Researcher: How does a nanobody grip a largely helical surface where leucines and tyrosines lie among acidic side chains? The target is a RelE/ParE family toxin from a Spartobacteria type II toxin-antitoxin system.

Target: MHVELLRGAEADLLEVYVRLEEVRPGLGERFYRTLDAAFERLPNYPEMAPVYRGVYRRLVLRPFGFGIFYAIESDRLMVGAILDLRQDPESIERRLSR

Starting nanobody: QVKLEESGGGLVQAGGSLRLSCAASGRTSSILIVGWFRQTPGKERELVAAILWKGGDTHYADSVKGRFTISRDNAKSTVYLQMNSLKPEDTAVYYCAALGSRLGFSYWGPGTQVTVSS

Modeller: It has to cover the greasy patches while satisfying the polar groups around them. All structures and outcomes here are computed rather than measured, with binding changes reflecting a model's assessment of each variant's interface. Numbering is sequential along each chain, not an antibody scheme.

Researcher: Each step mutates the best design so far. What does p.Arg102Gly do in CDR3?

Modeller: It gives a better predicted binder and is kept. Arginine only grazes the target's Asp36, whereas glycine hydrogen-bonds to it through the backbone, perhaps because the loop can settle closer.

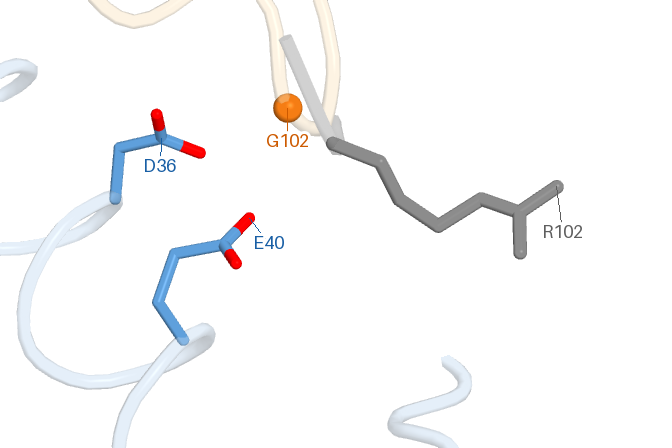
Close-up of p.Arg102Gly near target Asp36 and Glu40, with the old side chain gray, the new one orange and target residues blue. In every panel, a dashed line is a polar contact in that particular model; the text counts only contacts that most of the models share.

Researcher: And p.Ile33Tyr + p.Leu103Phe, in CDR1 and CDR3?

Modeller: That is a far poorer predicted binder, so both are dropped. Tyrosine trades the target's Leu13 for Tyr17, and phenylalanine packs against its Tyr32, Asp36 and Phe39. However, hydrogen bonds to target Glu22 and Tyr32 disappear, suggesting that the added bulk disturbs the fit.

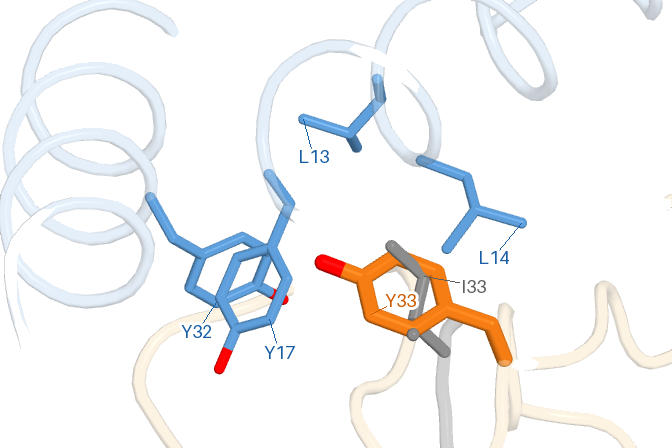
Close-up of p.Ile33Tyr with target Leu13, Leu14, Tyr17 and Tyr32.

Researcher: What about p.Leu32Arg + p.Leu103Gly, in the same loops?

Modeller: The result is a better predicted binder, and both carry forward. Neither leucine makes much contact. Arg32 now lies against the target's Tyr32 and Phe39, hydrogen-bonds to that tyrosine and forms a salt bridge with Asp36. The binder's Gly103 also bonds to Asp36 through its backbone, so either mutation could contribute.

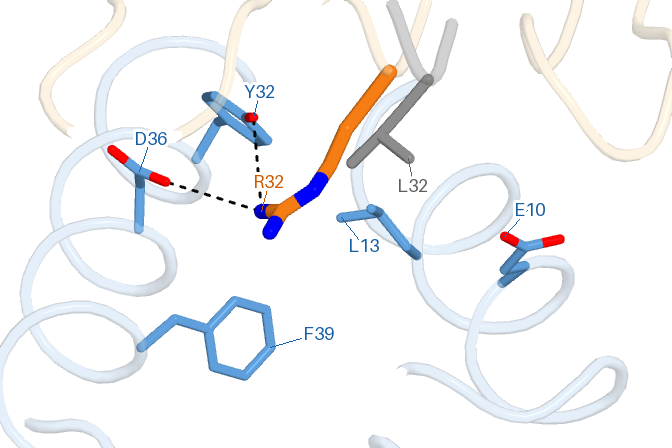
Close-up of p.Leu32Arg with target Tyr32, Asp36 and Phe39.

Researcher: Next is p.Leu52Thr + p.Ser106Thr, in CDR2 and CDR3.

Modeller: It is an equally good predicted binder, roughly, and is not adopted. Thr52 retains leucine's packing on target Glu10 and Leu14 and adds a hydrogen bond to Glu10. Thr106 loses serine's bond to target Glu29, and the Glu22 bond goes too, so gains and losses may cancel.

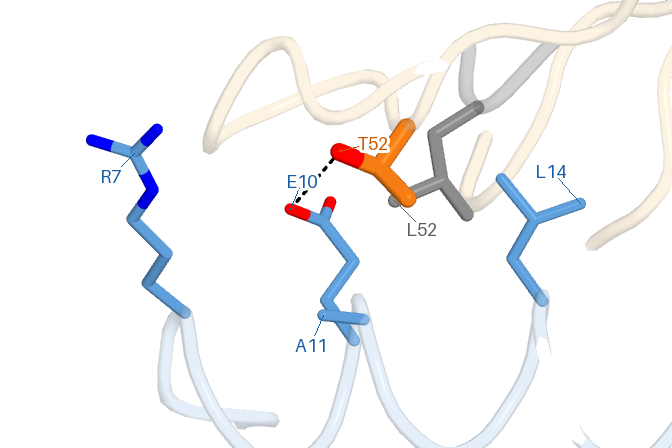
Close-up of p.Leu52Thr with target Arg7, Glu10, Ala11 and Leu14.

Researcher: How does p.Ile33Ser + p.Ser101Thr + p.Ser106Arg fare?

Modeller: It makes a much poorer predicted binder and is discarded. Serine gives up most of isoleucine's packing on target Leu13, Leu14 and Tyr17. Thr101 remains marginal, and Arg106 finds no steady partner. The pose shifts, with the binder's Arg32 leaving target Asp36 for Glu10. Lost hydrophobic cover is a plausible cause, though not isolated.

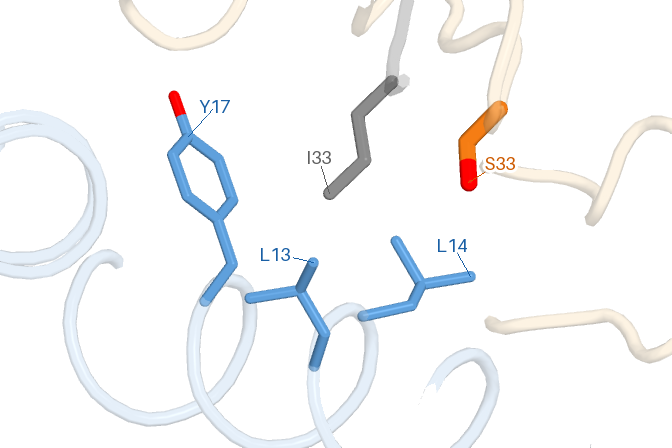
Close-up of p.Ile33Ser with target Leu13, Leu14 and Tyr17.

Researcher: And p.Arg32Lys alone?

Modeller: A far poorer predicted binder results, so arginine stays. Lysine still touches the target's Tyr32 but loses the hydrogen bond, the Asp36 salt bridge and the Phe39 packing. Charge alone seems insufficient: arginine's flat guanidinium can lie against rings while donating several hydrogen bonds.

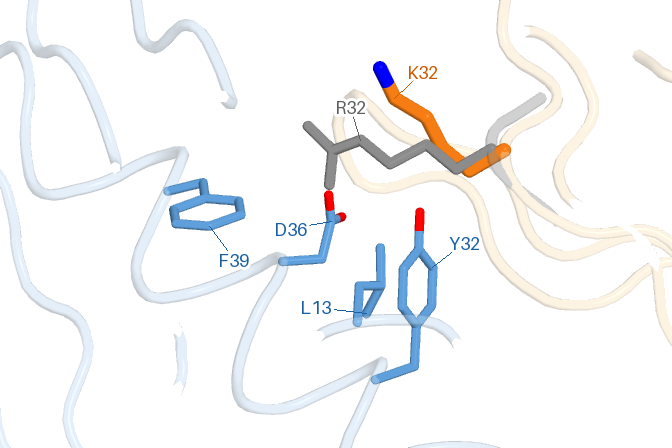
Close-up of p.Arg32Lys with target Tyr32, Asp36 and Phe39.

Researcher: What happens with p.Gly55Gln + p.Gly102Ile + p.Phe105Gln?

Modeller: This is a poorer predicted binder, and none is kept. In CDR2, Gln55 replaces a backbone bond to target Arg7 with packing on Arg7 and Glu10. In CDR3, Ile102 loses the bond to target Asp36, and Gln105 leaves target Arg33. The binder's Arg32 again switches to Glu10. The blame cannot be divided.

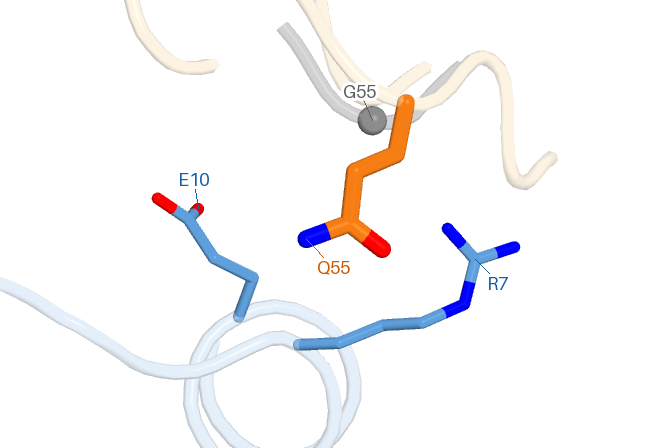
Close-up of p.Gly55Gln with target Arg7 and Glu10.

Researcher: And p.Phe105Met?

Modeller: As a predicted binder it is about the same, and phenylalanine remains. Both side chains rest on the target's Arg33, so an aromatic ring appears unnecessary.

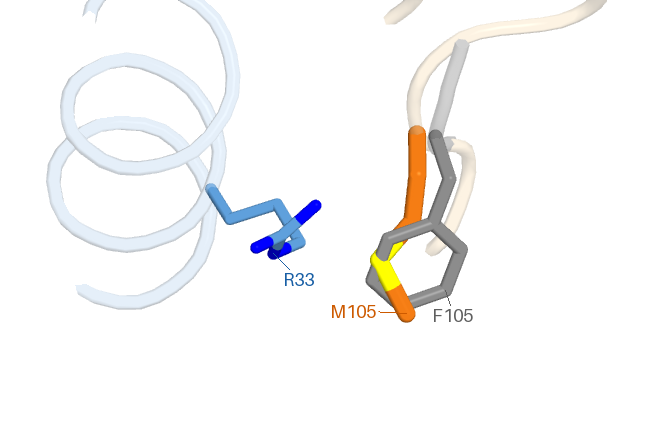
Close-up of p.Phe105Met with target Arg33.

Researcher: What does p.Leu99Ile do in CDR3?

Modeller: It yields a much poorer predicted binder and is dropped. Leucine spans the target's Tyr17 and Tyr32, while isoleucine reaches only Tyr32. Binder contacts with target Asp36, Phe39 and Glu22 are also lost. Branching next to the backbone may change how the loop sits.

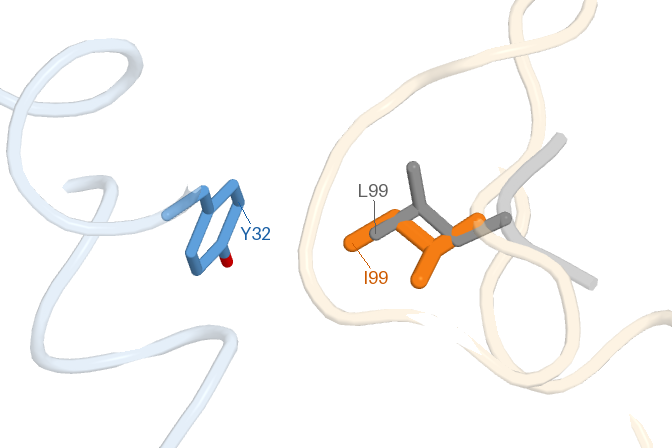
Close-up of p.Leu99Ile with target Tyr32, the old binder laid onto the new pose.

Researcher: How about p.Arg32Trp + p.Leu52Ile + p.Gly55Met?

Modeller: That variant is a far poorer predicted binder and is set aside. The model cannot place it reliably, so there are no new contacts to interpret. Tryptophan cannot reproduce arginine's salt bridge to target Asp36, but the CDR2 mutations could matter too.

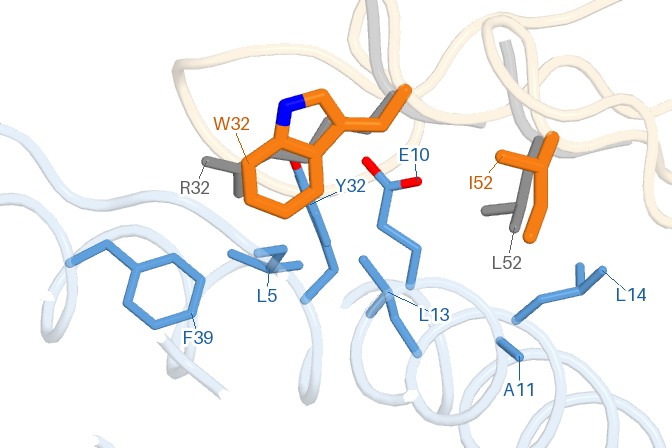
Close-up of p.Arg32Trp and p.Leu52Ile with target Glu10, Leu14, Tyr32 and Phe39.

Researcher: And p.Gly104His in CDR3?

Modeller: It is a poorer predicted binder, so glycine stays. Glycine brushes target Tyr32 and Asp36, histidine makes no lasting contact, and the binder's Arg32 loses its salt bridge. The loop may need glycine's small size or flexibility here.

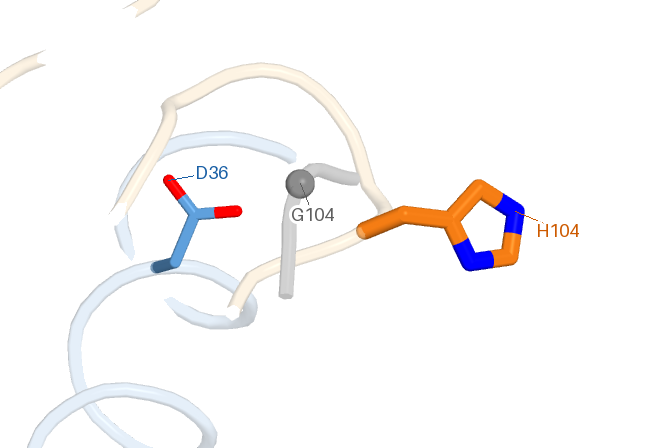
Close-up of p.Gly104His with target Asp36.

Researcher: What comes of p.Leu99Tyr + p.Gly102Lys + p.Ser106Thr?

Modeller: It is a comparable predicted binder and is not carried forward. In a shifted pose, Tyr99 leaves target Tyr17, keeps Tyr32 and hydrogen-bonds to Asp36. Lys102 loses the backbone bond to Asp36, and Thr106 lets go of target Glu29. New packing on target Ala11, Leu14 and Tyr17 may compensate.

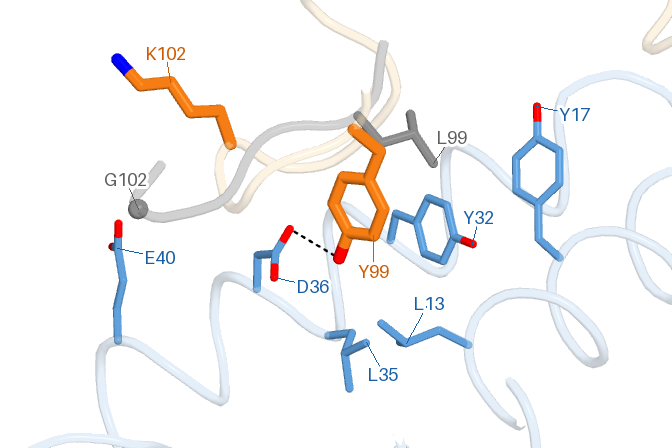
Close-up of p.Leu99Tyr and p.Gly102Lys with target Tyr17, Tyr32, Asp36 and Glu40.

Researcher: And p.Gly102Pro?

Modeller: This is neither a better nor a poorer predicted binder to speak of, so Gly102 remains. Proline has no backbone NH to offer target Asp36, and the Arg32 salt bridge goes too. But the binder's Ser101 bonds to Asp36 and its Gly103 to target Glu40, so neighbours apparently can stand in.

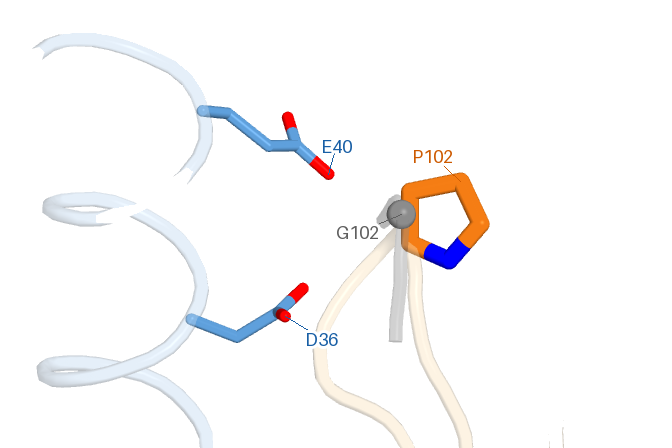
Close-up of p.Gly102Pro with target Asp36 and Glu40.

Researcher: What about p.His59Val in CDR2?

Modeller: Valine makes it a much poorer predicted binder and is rejected. It keeps the packing on target Val18 and adds Leu14, but cannot hydrogen-bond to Glu22, which now lies near the binder's like-charged Asp62. The binder's Arg32 also loses several contacts, suggesting a disturbance beyond one bond.

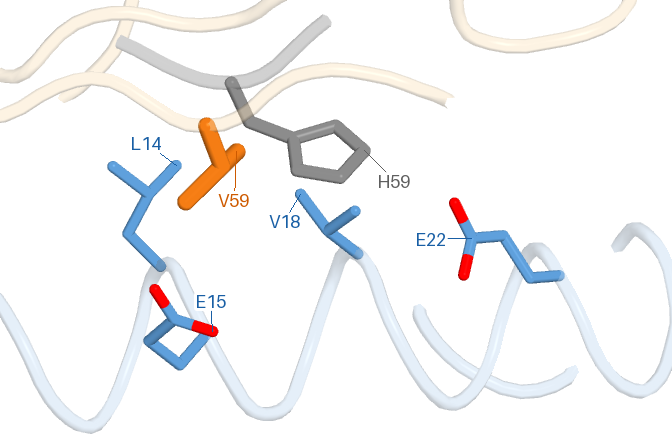
Close-up of p.His59Val with target Leu14, Val18 and Glu22.

Researcher: And p.Leu52Thr + p.Gly100Ala + p.Phe105Gln?

Modeller: Together they give a better predicted binder, and all are kept. Thr52 adds its hydrogen bond to target Glu10, Ala100 preserves glycine's backbone bond to target Tyr32, and Gln105 abandons target Arg33. The binder's Arg45 gains a salt bridge with Glu29 and its Gly55 a bond to Glu10, although its Asp57 approaches that same acid. No single mutation can take the credit.

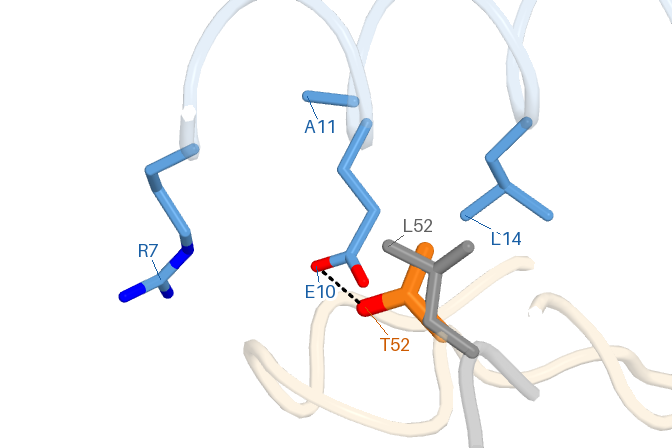
Close-up of p.Leu52Thr with target Arg7, Glu10, Ala11 and Leu14.

Researcher: What does p.Arg32Ile + p.Thr52Arg do?

Modeller: It produces a far poorer predicted binder and is dropped. Arg52 forms a salt bridge with target Glu10, but Ile32 merely skims target Tyr32, losing arginine's whole network. The pose shifts, and the binder's Gly55 and Phe37 lose contacts. The loss at position 32 is a likely contributor, given the lysine result.

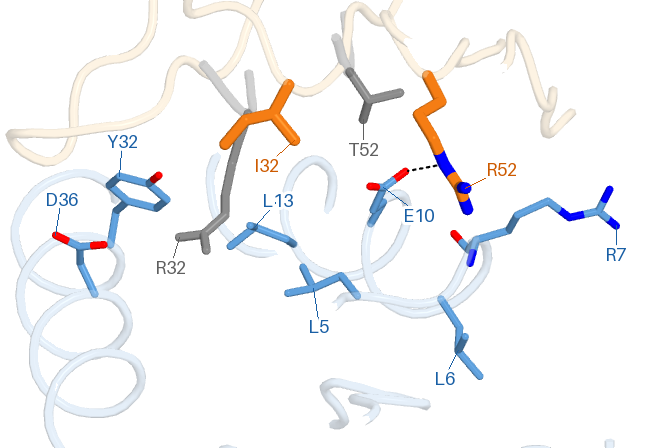
Close-up of p.Arg32Ile and p.Thr52Arg with target Glu10, Tyr32 and Asp36.

Researcher: Which design is best overall?

Modeller: It carries p.Leu32Arg + p.Leu52Thr + p.Gly100Ala + p.Arg102Gly + p.Leu103Gly + p.Phe105Gln, and is a far better predicted binder than the start, with a confidently modelled interface.

Final nanobody: QVKLEESGGGLVQAGGSLRLSCAASGRTSSIRIVGWFRQTPGKERELVAAITWKGGDTHYADSVKGRFTISRDNAKSTVYLQMNSLKPEDTAVYYCAALASGGGQSYWGPGTQVTVSS

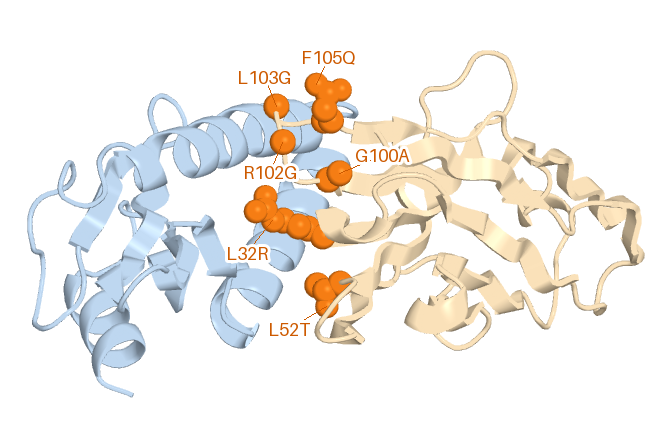
The whole final complex, with the target pale blue, the binder pale orange and side chains that differ from the start as orange spheres.

Researcher: So what does this target want?

Modeller: The predictions favor arginine at binder position 32, joining the target's Tyr32, Phe39 and Asp36. Binder Ile33, Phe37, Leu47 and Leu99 supply hydrophobic cover for target Leu13, Leu14, Tyr17, Val18 and Tyr32. A glycine-rich stretch at binder positions 102 to 104 offers backbone bonds to target Asp36 and Glu40. The other acids suit polar partners: binder Thr52 for Glu10, His59 for Glu22 and Arg45 for Glu29.

Binder positions 102 and 105 allow some variety. The predictions argue against replacing Arg32, even with lysine, and against isoleucine at 99, valine at 59 or histidine at 104. Serine or tyrosine at 33 also looks risky, though each appears only alongside other mutations.